A phenylalanine lies on one of the target's β-strands, an aromatic ring in a site otherwise rich in glutamate. The target is an (S)-ureidoglycine aminohydrolase cupin domain-containing protein from Alphaproteobacteria, and the binder is a helical miniprotein of 67 residues. Every structure and binding effect described here is computed, and none is measured.

The target sequence: MATPSIVSFDSVSPEREESLPAAEKLISGTPHQLTENIYEGASGKFFTGFWSSDIGKWHVNYDGEEEFCHILEGEIILTSTEGEAQEFRAGDRFVVPAGFTGTWETVVPCKKLYVISLVG

The starting binder: RLSPEVRERFLERLARMSPRRAEKLRPLIETGPPSPEELIRALQRNSVNPGVSARIGRKLLEEAAAQ

A model of the two together, with the target as the first chain:
């Protein structure tokens, strides 16, 4: 059984996927998003790549997902439905655990390195 | 275009990745048939990254149709 090859981000030319939050989740702004997914695990449960967003705010629900985020540029605020808010900016790293519900707000156009894992 | 067999294979493949998402999409499939575009939009509504979801949806549709 052959060992799979290591995947360097530098060796991948990802397709660019443009999107907006679903209309019913949008709170403010026109946060155009760009996703460049670098790697997709064989199980279909693991994804890593780059994502960017223009200024805007929208509802998020991490139902069956958790996400590691490393902010490369800009500034964002994550606020839970219970009102706890945390601000993150370039250089910051954090995890949004599965089950988190709240809002994502891009306050300064941002870019992040992400790892998404599908759980349950 | 989406036969009952293709729709069922799509759900089966989706369930292997995420039983949660397969369960959420089942009502759409059962009230259907949805278009490929409607399936992708439904996946996007139930995820935090619509770009990743669009890629997943397209891949699963291709795989379900090929088998």
């Amino acid at each position: 059984m052959a060992t799979p090859s290591i995947v360097s981000f530098d060796s991948v030319s990802p397709e660019r996927e443009e999107s907006l939050p679903a209309a019913e989740k949008l709170i403010s702004g026109t946060p155009h998003q760009l996703t460049e997914n670098i790697y997709e695990g064989a199980s279909g449960k693991f994804f890593t790549g780059f994502w960017s967003s223009d200024i805007g705010k929208w509802h998020v629900n991490y139902d069956g997902e958790e996400e590691f985020c490393h902010i490369l540029e800009g500034e964002i605020i994550l606020t839970s439905t219970e009102g706890e808010a945390q601000e993150f900016r370039a250089g910051d790293r954090f995890v949004v655990p599965a089950g988190f519900t709240g809002t994502w707000e891009t306050v300064v156009p941002c870019k992040k390195l992400y790892v998404i894992s599908l759980v349950g | 275009r989406l036969s009952p067999e293709v729709r069922e294979r799509f759900l089966e493949r989706l369930a292997r990745m995420s039983p949660r998402r397969a369960e959420k999409l089942r009502p759409l499939i059962e009230t259907g048939p949805p278009s490929p575009e409607e399936l992708i939009r439904a996946l996007q509504r139930n995820s935090v990254n619509p770009g990743v979801s669009a890629r997943i949806g397209r891949k699963l549709l291709e795989e379900a149709a090929a088998q």

That phenylalanine is the target's F47, and the binder's V52 and I56, both in helix 4, rest against it. From the same helix, R55, R58 and K59 form salt bridges with the target's E15, E17 and E40. Binder helix 2 and the loop before helix 4 meet the target's stretch from Y62 to E65. Each mutant is compared with the parent sequence, meaning the best design so far, and every change is made in the binder.

We begin with I56L in helix 4, after which the predicted interface is plausibly as stable as before. Isoleucine packs against the target's F47, whereas leucine only grazes F47 and E40. Elsewhere, hydrogen bonds from the binder's M17 to the target's K45 and from its R21 to the target's G64 disappear, apparently at little cost. The parent sequence stays.

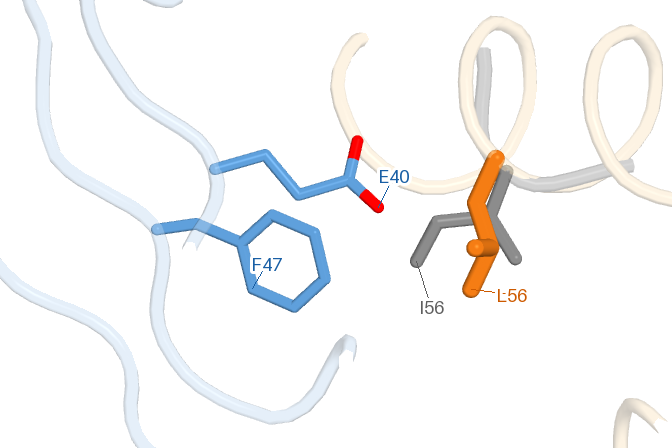
I56L beside the target's E40 and F47, with the old side chain in gray, the new one in orange and target residues in blue. The close-ups each come from a single predicted structure, whose polar contacts are dashed; the discussion ignores those that don't recur across predictions.

The pair R16F and S47K appears strongly detrimental to predicted binding. Position 16, in helix 1, remains peripheral. The loop serine only brushes the target, while lysine hydrogen-bonds to the backbone of the target's N61 and D63 and lies against E65. However, the binder's M17, R45 and V48 lose their backbone hydrogen bonds. The new contacts may come at the expense of the original fit, and neither change is kept.

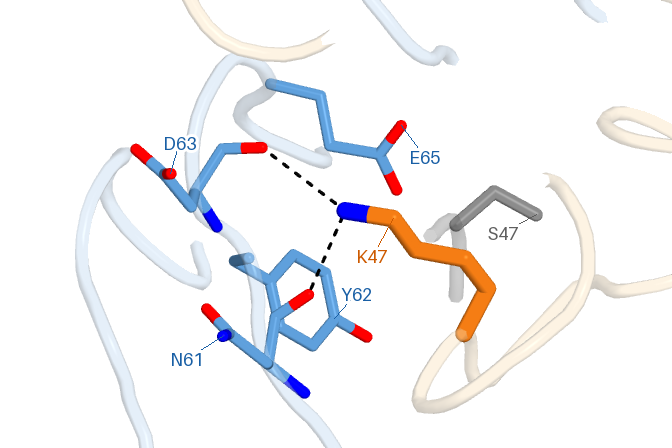
S47K with the target's N61, Y62, D63 and E65.

The way I read the prediction, R16K with A54V is a loss for binding. Lysine, like arginine, scarcely reaches the target's K45, and valine in helix 4 is as marginal to the target's E17 as alanine is. The contacts do not explain the result. Valine's lower helix propensity is one possibility, but the pair is not separated.

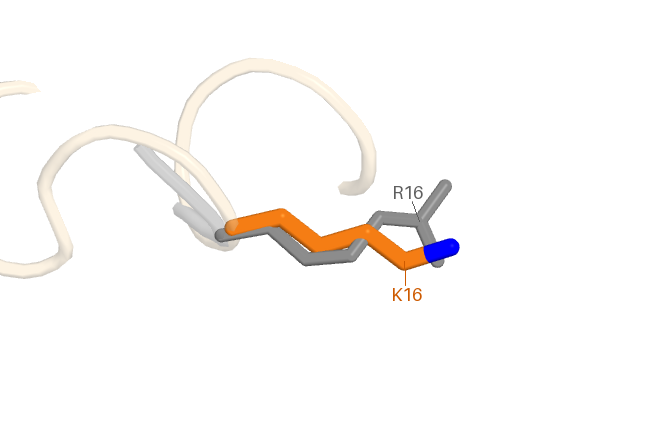
R16K, with no target residue near enough to be drawn.

Modelling M17V suggests essentially unchanged binding to the target. This helix 1 methionine packs on the target's G44 and L118, and its backbone hydrogen-bonds to K45. The shorter valine makes only glancing contact there, while the binder's N49 gains packing on the target's I116. Methionine seems replaceable, but with no gain the parent sequence stands.

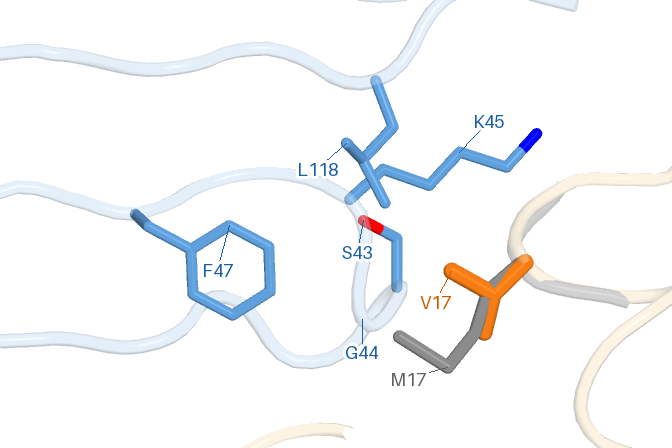
M17V among the target's S43, G44, K45, F47 and L118.

After R20P and V48L, the modelled interface is plausibly much less stable. Proline in helix 2 gives up arginine's salt bridge and packing with the target's D63. Leucine at loop position 48 still lies against the target's Y62 and E65, but loses valine's backbone hydrogen bond to E65. The bond from the binder's M17 to the target's K45 also goes. Either change could be responsible, and both are dropped.

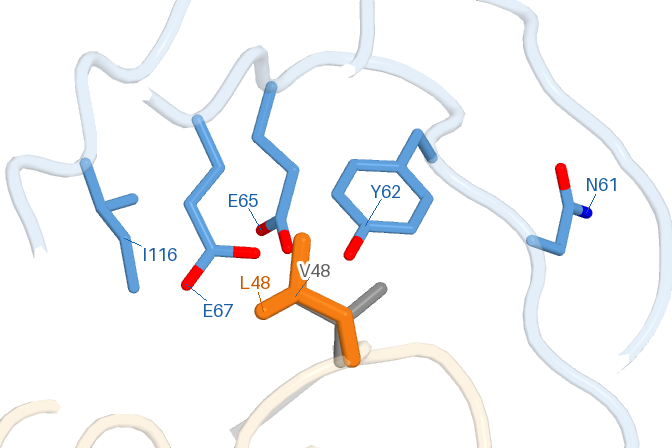
V48L with the target's N61, Y62, E65, E67 and I116.

Together, M17D and K24H appear very detrimental to computed binding. Aspartate lies against the target's K45 but gives up methionine's other contacts, bringing a charge close to the nonpolar L118. In helix 2, lysine's salt bridge with the target's D63 becomes a hydrogen bond from histidine, which is mostly uncharged at neutral pH. The binder's R21 and V48 also lose hydrogen bonds. Both changes look chemically costly, though their shares are unknown.

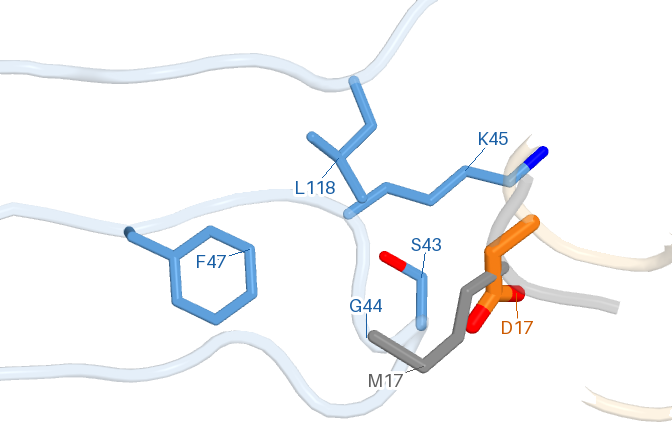
M17D with the target's S43, G44, K45, F47 and L118.

As I see it, I56V is a predicted gain for binding. Valine packs on the target's F47 just as isoleucine does, so the contacts offer no clear reason. It keeps the β-branch that leucine lacks and is one carbon smaller than either, which may let helix 4 settle more comfortably against the ring. This mutant becomes the parent sequence.

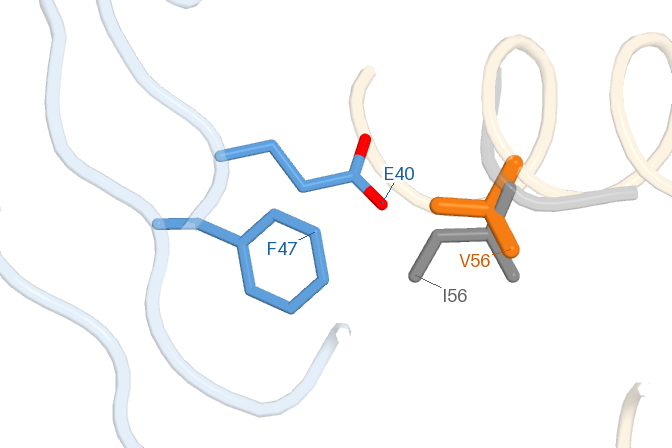
I56V next to the target's E40 and F47.

The calculation for R55F with V56L suggests poorer binding to the target. Phenylalanine trades arginine's salt bridge with the target's E15 for packing on N37. Leucine still meets the target's F47, and the binder's M17 loses its backbone hydrogen bond. Since leucine only matches isoleucine, and valine improves on isoleucine, position 56 could account for the decline without help from position 55. V56 stays.

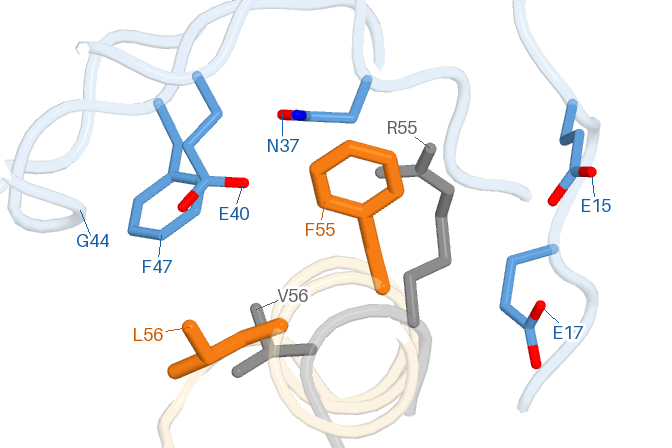
R55F and V56L with the target's E15, E17, N37, E40, G44 and F47.

With R58M, the interface is plausibly less stable in the model. This helix 4 arginine forms a salt bridge with the target's E17, which the neutral methionine hardly reaches. The binder's R55 picks up a bridge to E17, and its V52 gains contact with the target's N37, but these seem not to compensate. As a single change, this is good evidence for a positive charge at 58.

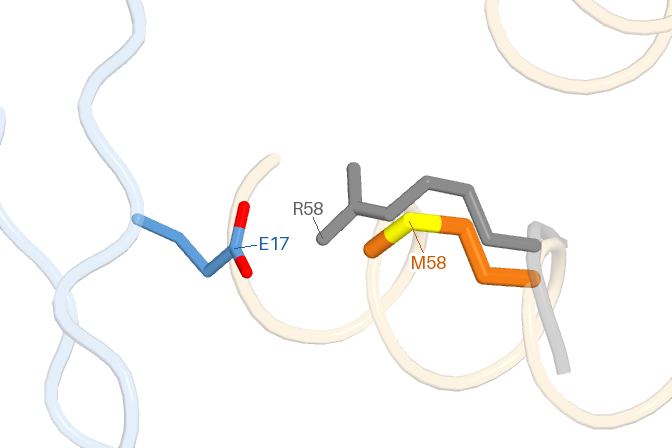
R58M and the target's E17.

K59E appears inconsequential for predicted binding. Lysine's salt bridge with the target's E40 gives way to a glutamate close to that same negative charge, which we would expect to hurt. The contacts do not say why it is tolerated, though water may screen the pair. Compare position 58: neighboring salt bridges need not be worth the same. The parent sequence keeps K59.

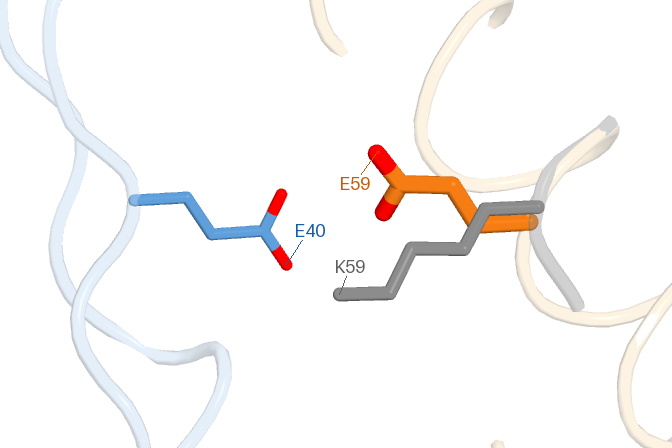
K59E and the target's E40.

To my eye, S18V with R21F is a loss for modelled binding. Valine, in the loop after helix 1, packs on the target's L118, which serine only skims. Phenylalanine in helix 2 replaces arginine's salt bridge to the target's E65 with packing on that residue. Meanwhile, the binder's M17 loses its backbone hydrogen bond to the target's K45. We cannot tell from this mutant which change is at fault, and it is set aside.

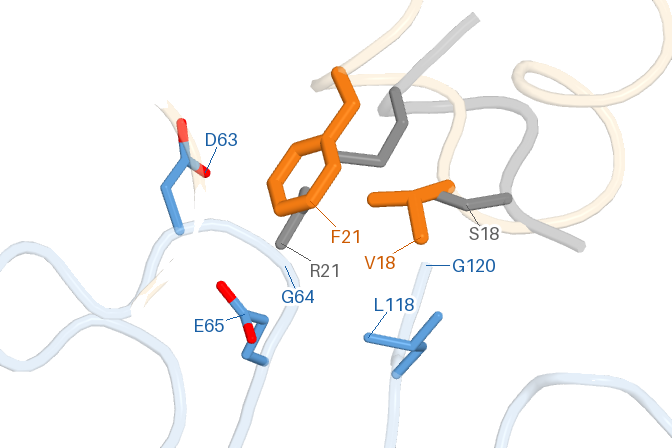
S18V and R21F with the target's D63, G64, E65, L118 and G120.

Modelling R16L with P50Y suggests far poorer binding to the target. In the parent sequence, R16 is peripheral and P50, at the start of helix 4, packs on the target's S19. The mutant cannot be placed reliably on the target, so its contacts are unknown. A bulky tyrosine may not fit where the compact proline sits, but that is conjecture, and R16L may contribute.

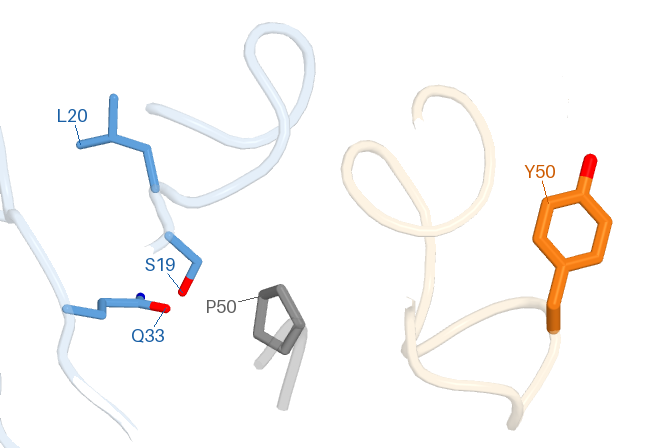
P50Y laid onto the parent sequence's pose, with the target's S19, L20 and Q33.

The predicted interface after V52F is plausibly far less stable. Valine in helix 4 packs on both F47 and Y114 of the target. Phenylalanine keeps F47 but exchanges Y114 for N37. The binder's G51 gains a backbone hydrogen bond to the target's S19, while its V48 loses the one to E65. The likely reading is that the ring is too large and displaces the neighboring backbone, so valine stays.

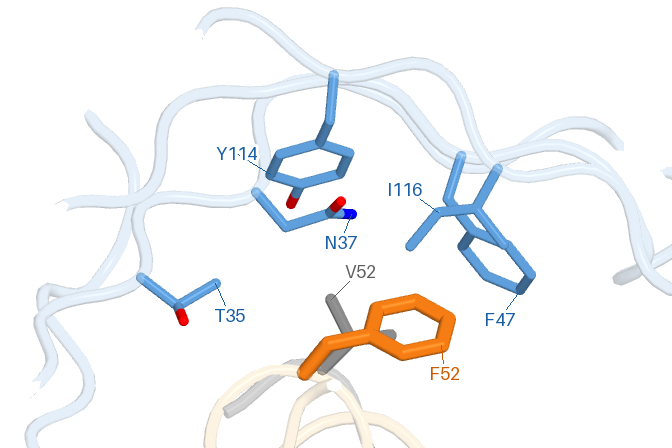
V52F among the target's T35, N37, F47, Y114 and I116.

R21T with G51T appears highly detrimental to predicted binding. Threonine at 21 loses the salt bridge to the target's E65 and merely brushes D63. At 51, in helix 4, threonine presses on the target's E17 and T35, which glycine scarcely contacts. The whole binder shifts, making new contacts through helix 4 but losing the bridge from its K24 to the target's D63 and much of M17's contact. Added bulk at 51 may force the move, though this is not isolated.

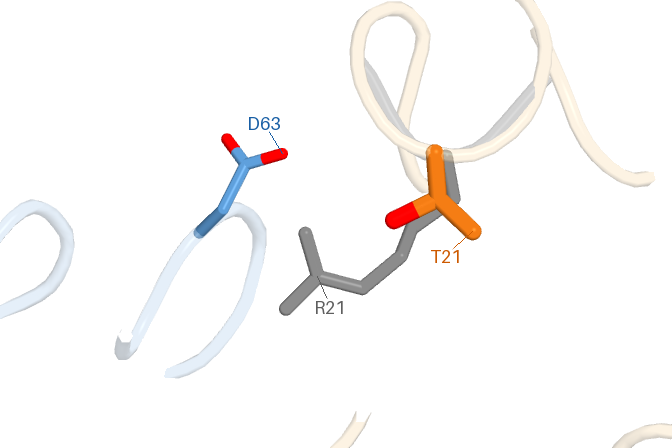
R21T and the target's D63, with the parent binder laid onto the mutant's pose.

The way I see it, N49L is a predicted loss for binding. The loop asparagine hydrogen-bonds to the target's T35. Leucine cannot, and instead packs on the target's W51, Y114 and I116. Those hydrophobic partners look attractive, yet the hydrogen bond, or the loop shape that asparagine permits, seems to be worth more.

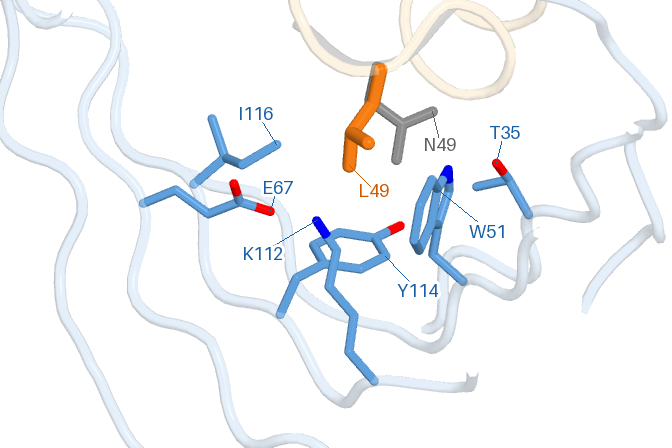
N49L with the target's T35, W51, E67, K112, Y114 and I116.

The computation for S18G with R20N suggests much poorer binding to the target. Glycine loses serine's light contact with the target's L118 and G120 and may loosen the loop. Asparagine offers the target's D63 a hydrogen bond in place of arginine's salt bridge and packing. The binder's R21 gains contact with the target's L118, but its M17 loses the bond to K45. As with R20P, a large decline accompanies the loss of R20, again alongside another change.

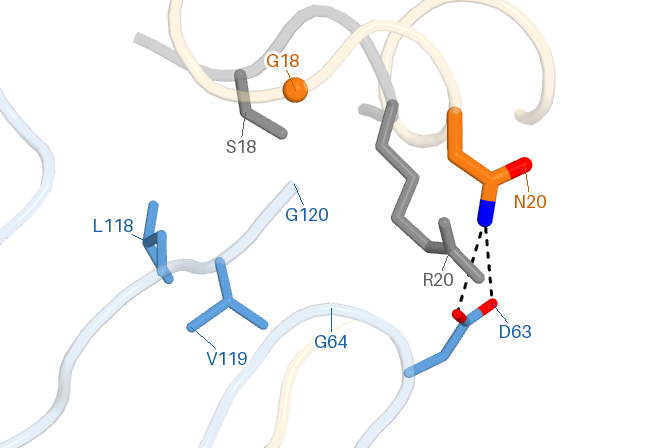
S18G and R20N with the target's D63, G64, L118, V119 and G120.

After R21F and K59R, the modelled interface is plausibly more stable. Phenylalanine gives up the salt bridge to the target's E65 and lies against G64 and E65, while arginine preserves the bridge to E40. The binder's S18 now packs on the target's L118, and its K24 adds packing and a hydrogen bond to the backbone of the target's D63. R21F also occurs in the weaker mutant with S18V, so its partner seems to matter, and neither change here earns sole credit. Both are carried forward.

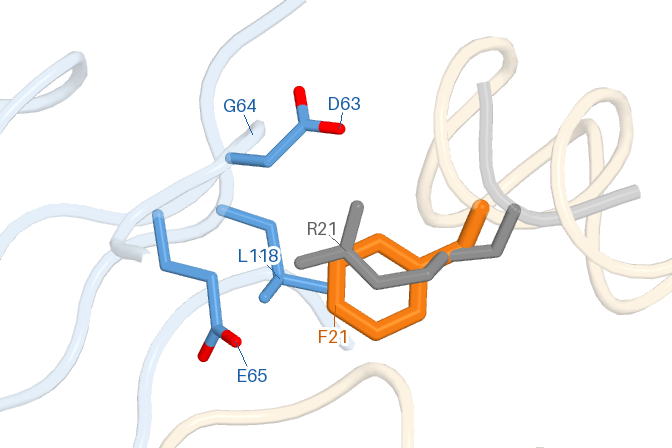
R21F with the target's D63, G64, E65 and L118.

The best design therefore carries R21F, I56V and K59R. Its interface is modelled with confidence, and it is predicted to bind far better than the starting binder.

Its sequence: RLSPEVRERFLERLARMSPRFAEKLRPLIETGPPSPEELIRALQRNSVNPGVSARVGRRLLEEAAAQ

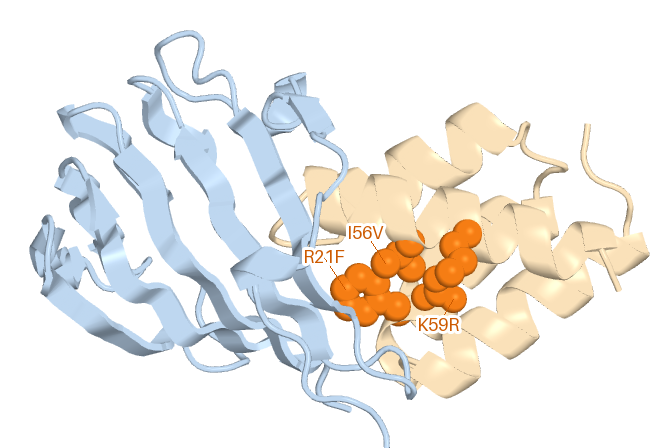
The whole final complex, with the target in pale blue, the binder in pale orange and the side chains that differ from the start as orange spheres.

What does this target want from a binder? The predictions favor small, branched hydrophobic side chains against its F47, with valine at both binder positions 52 and 56. They favor asparagine at 49 for the target's T35 and arginine at 58 for its E17. Less directly, from paired changes, they favor positive charges at binder positions 20 and 24 around the target's D63, valine at 48 with its backbone bonded to the target's E65, and the compact P50 and G51 at the start of helix 4. Phenylalanine at 21, against the target's G64 and E65, is favored in company with R59 and S18.

The predictions are more lenient at binder position 17, where valine can replace methionine, and at 59, where even charge reversal is tolerated. They argue against an aromatic ring at 52, against trading the polar contacts at 49 or 58 for hydrophobic side chains and, more tentatively, against adding bulk from 47 to 51 or removing the charges that face the target's D63.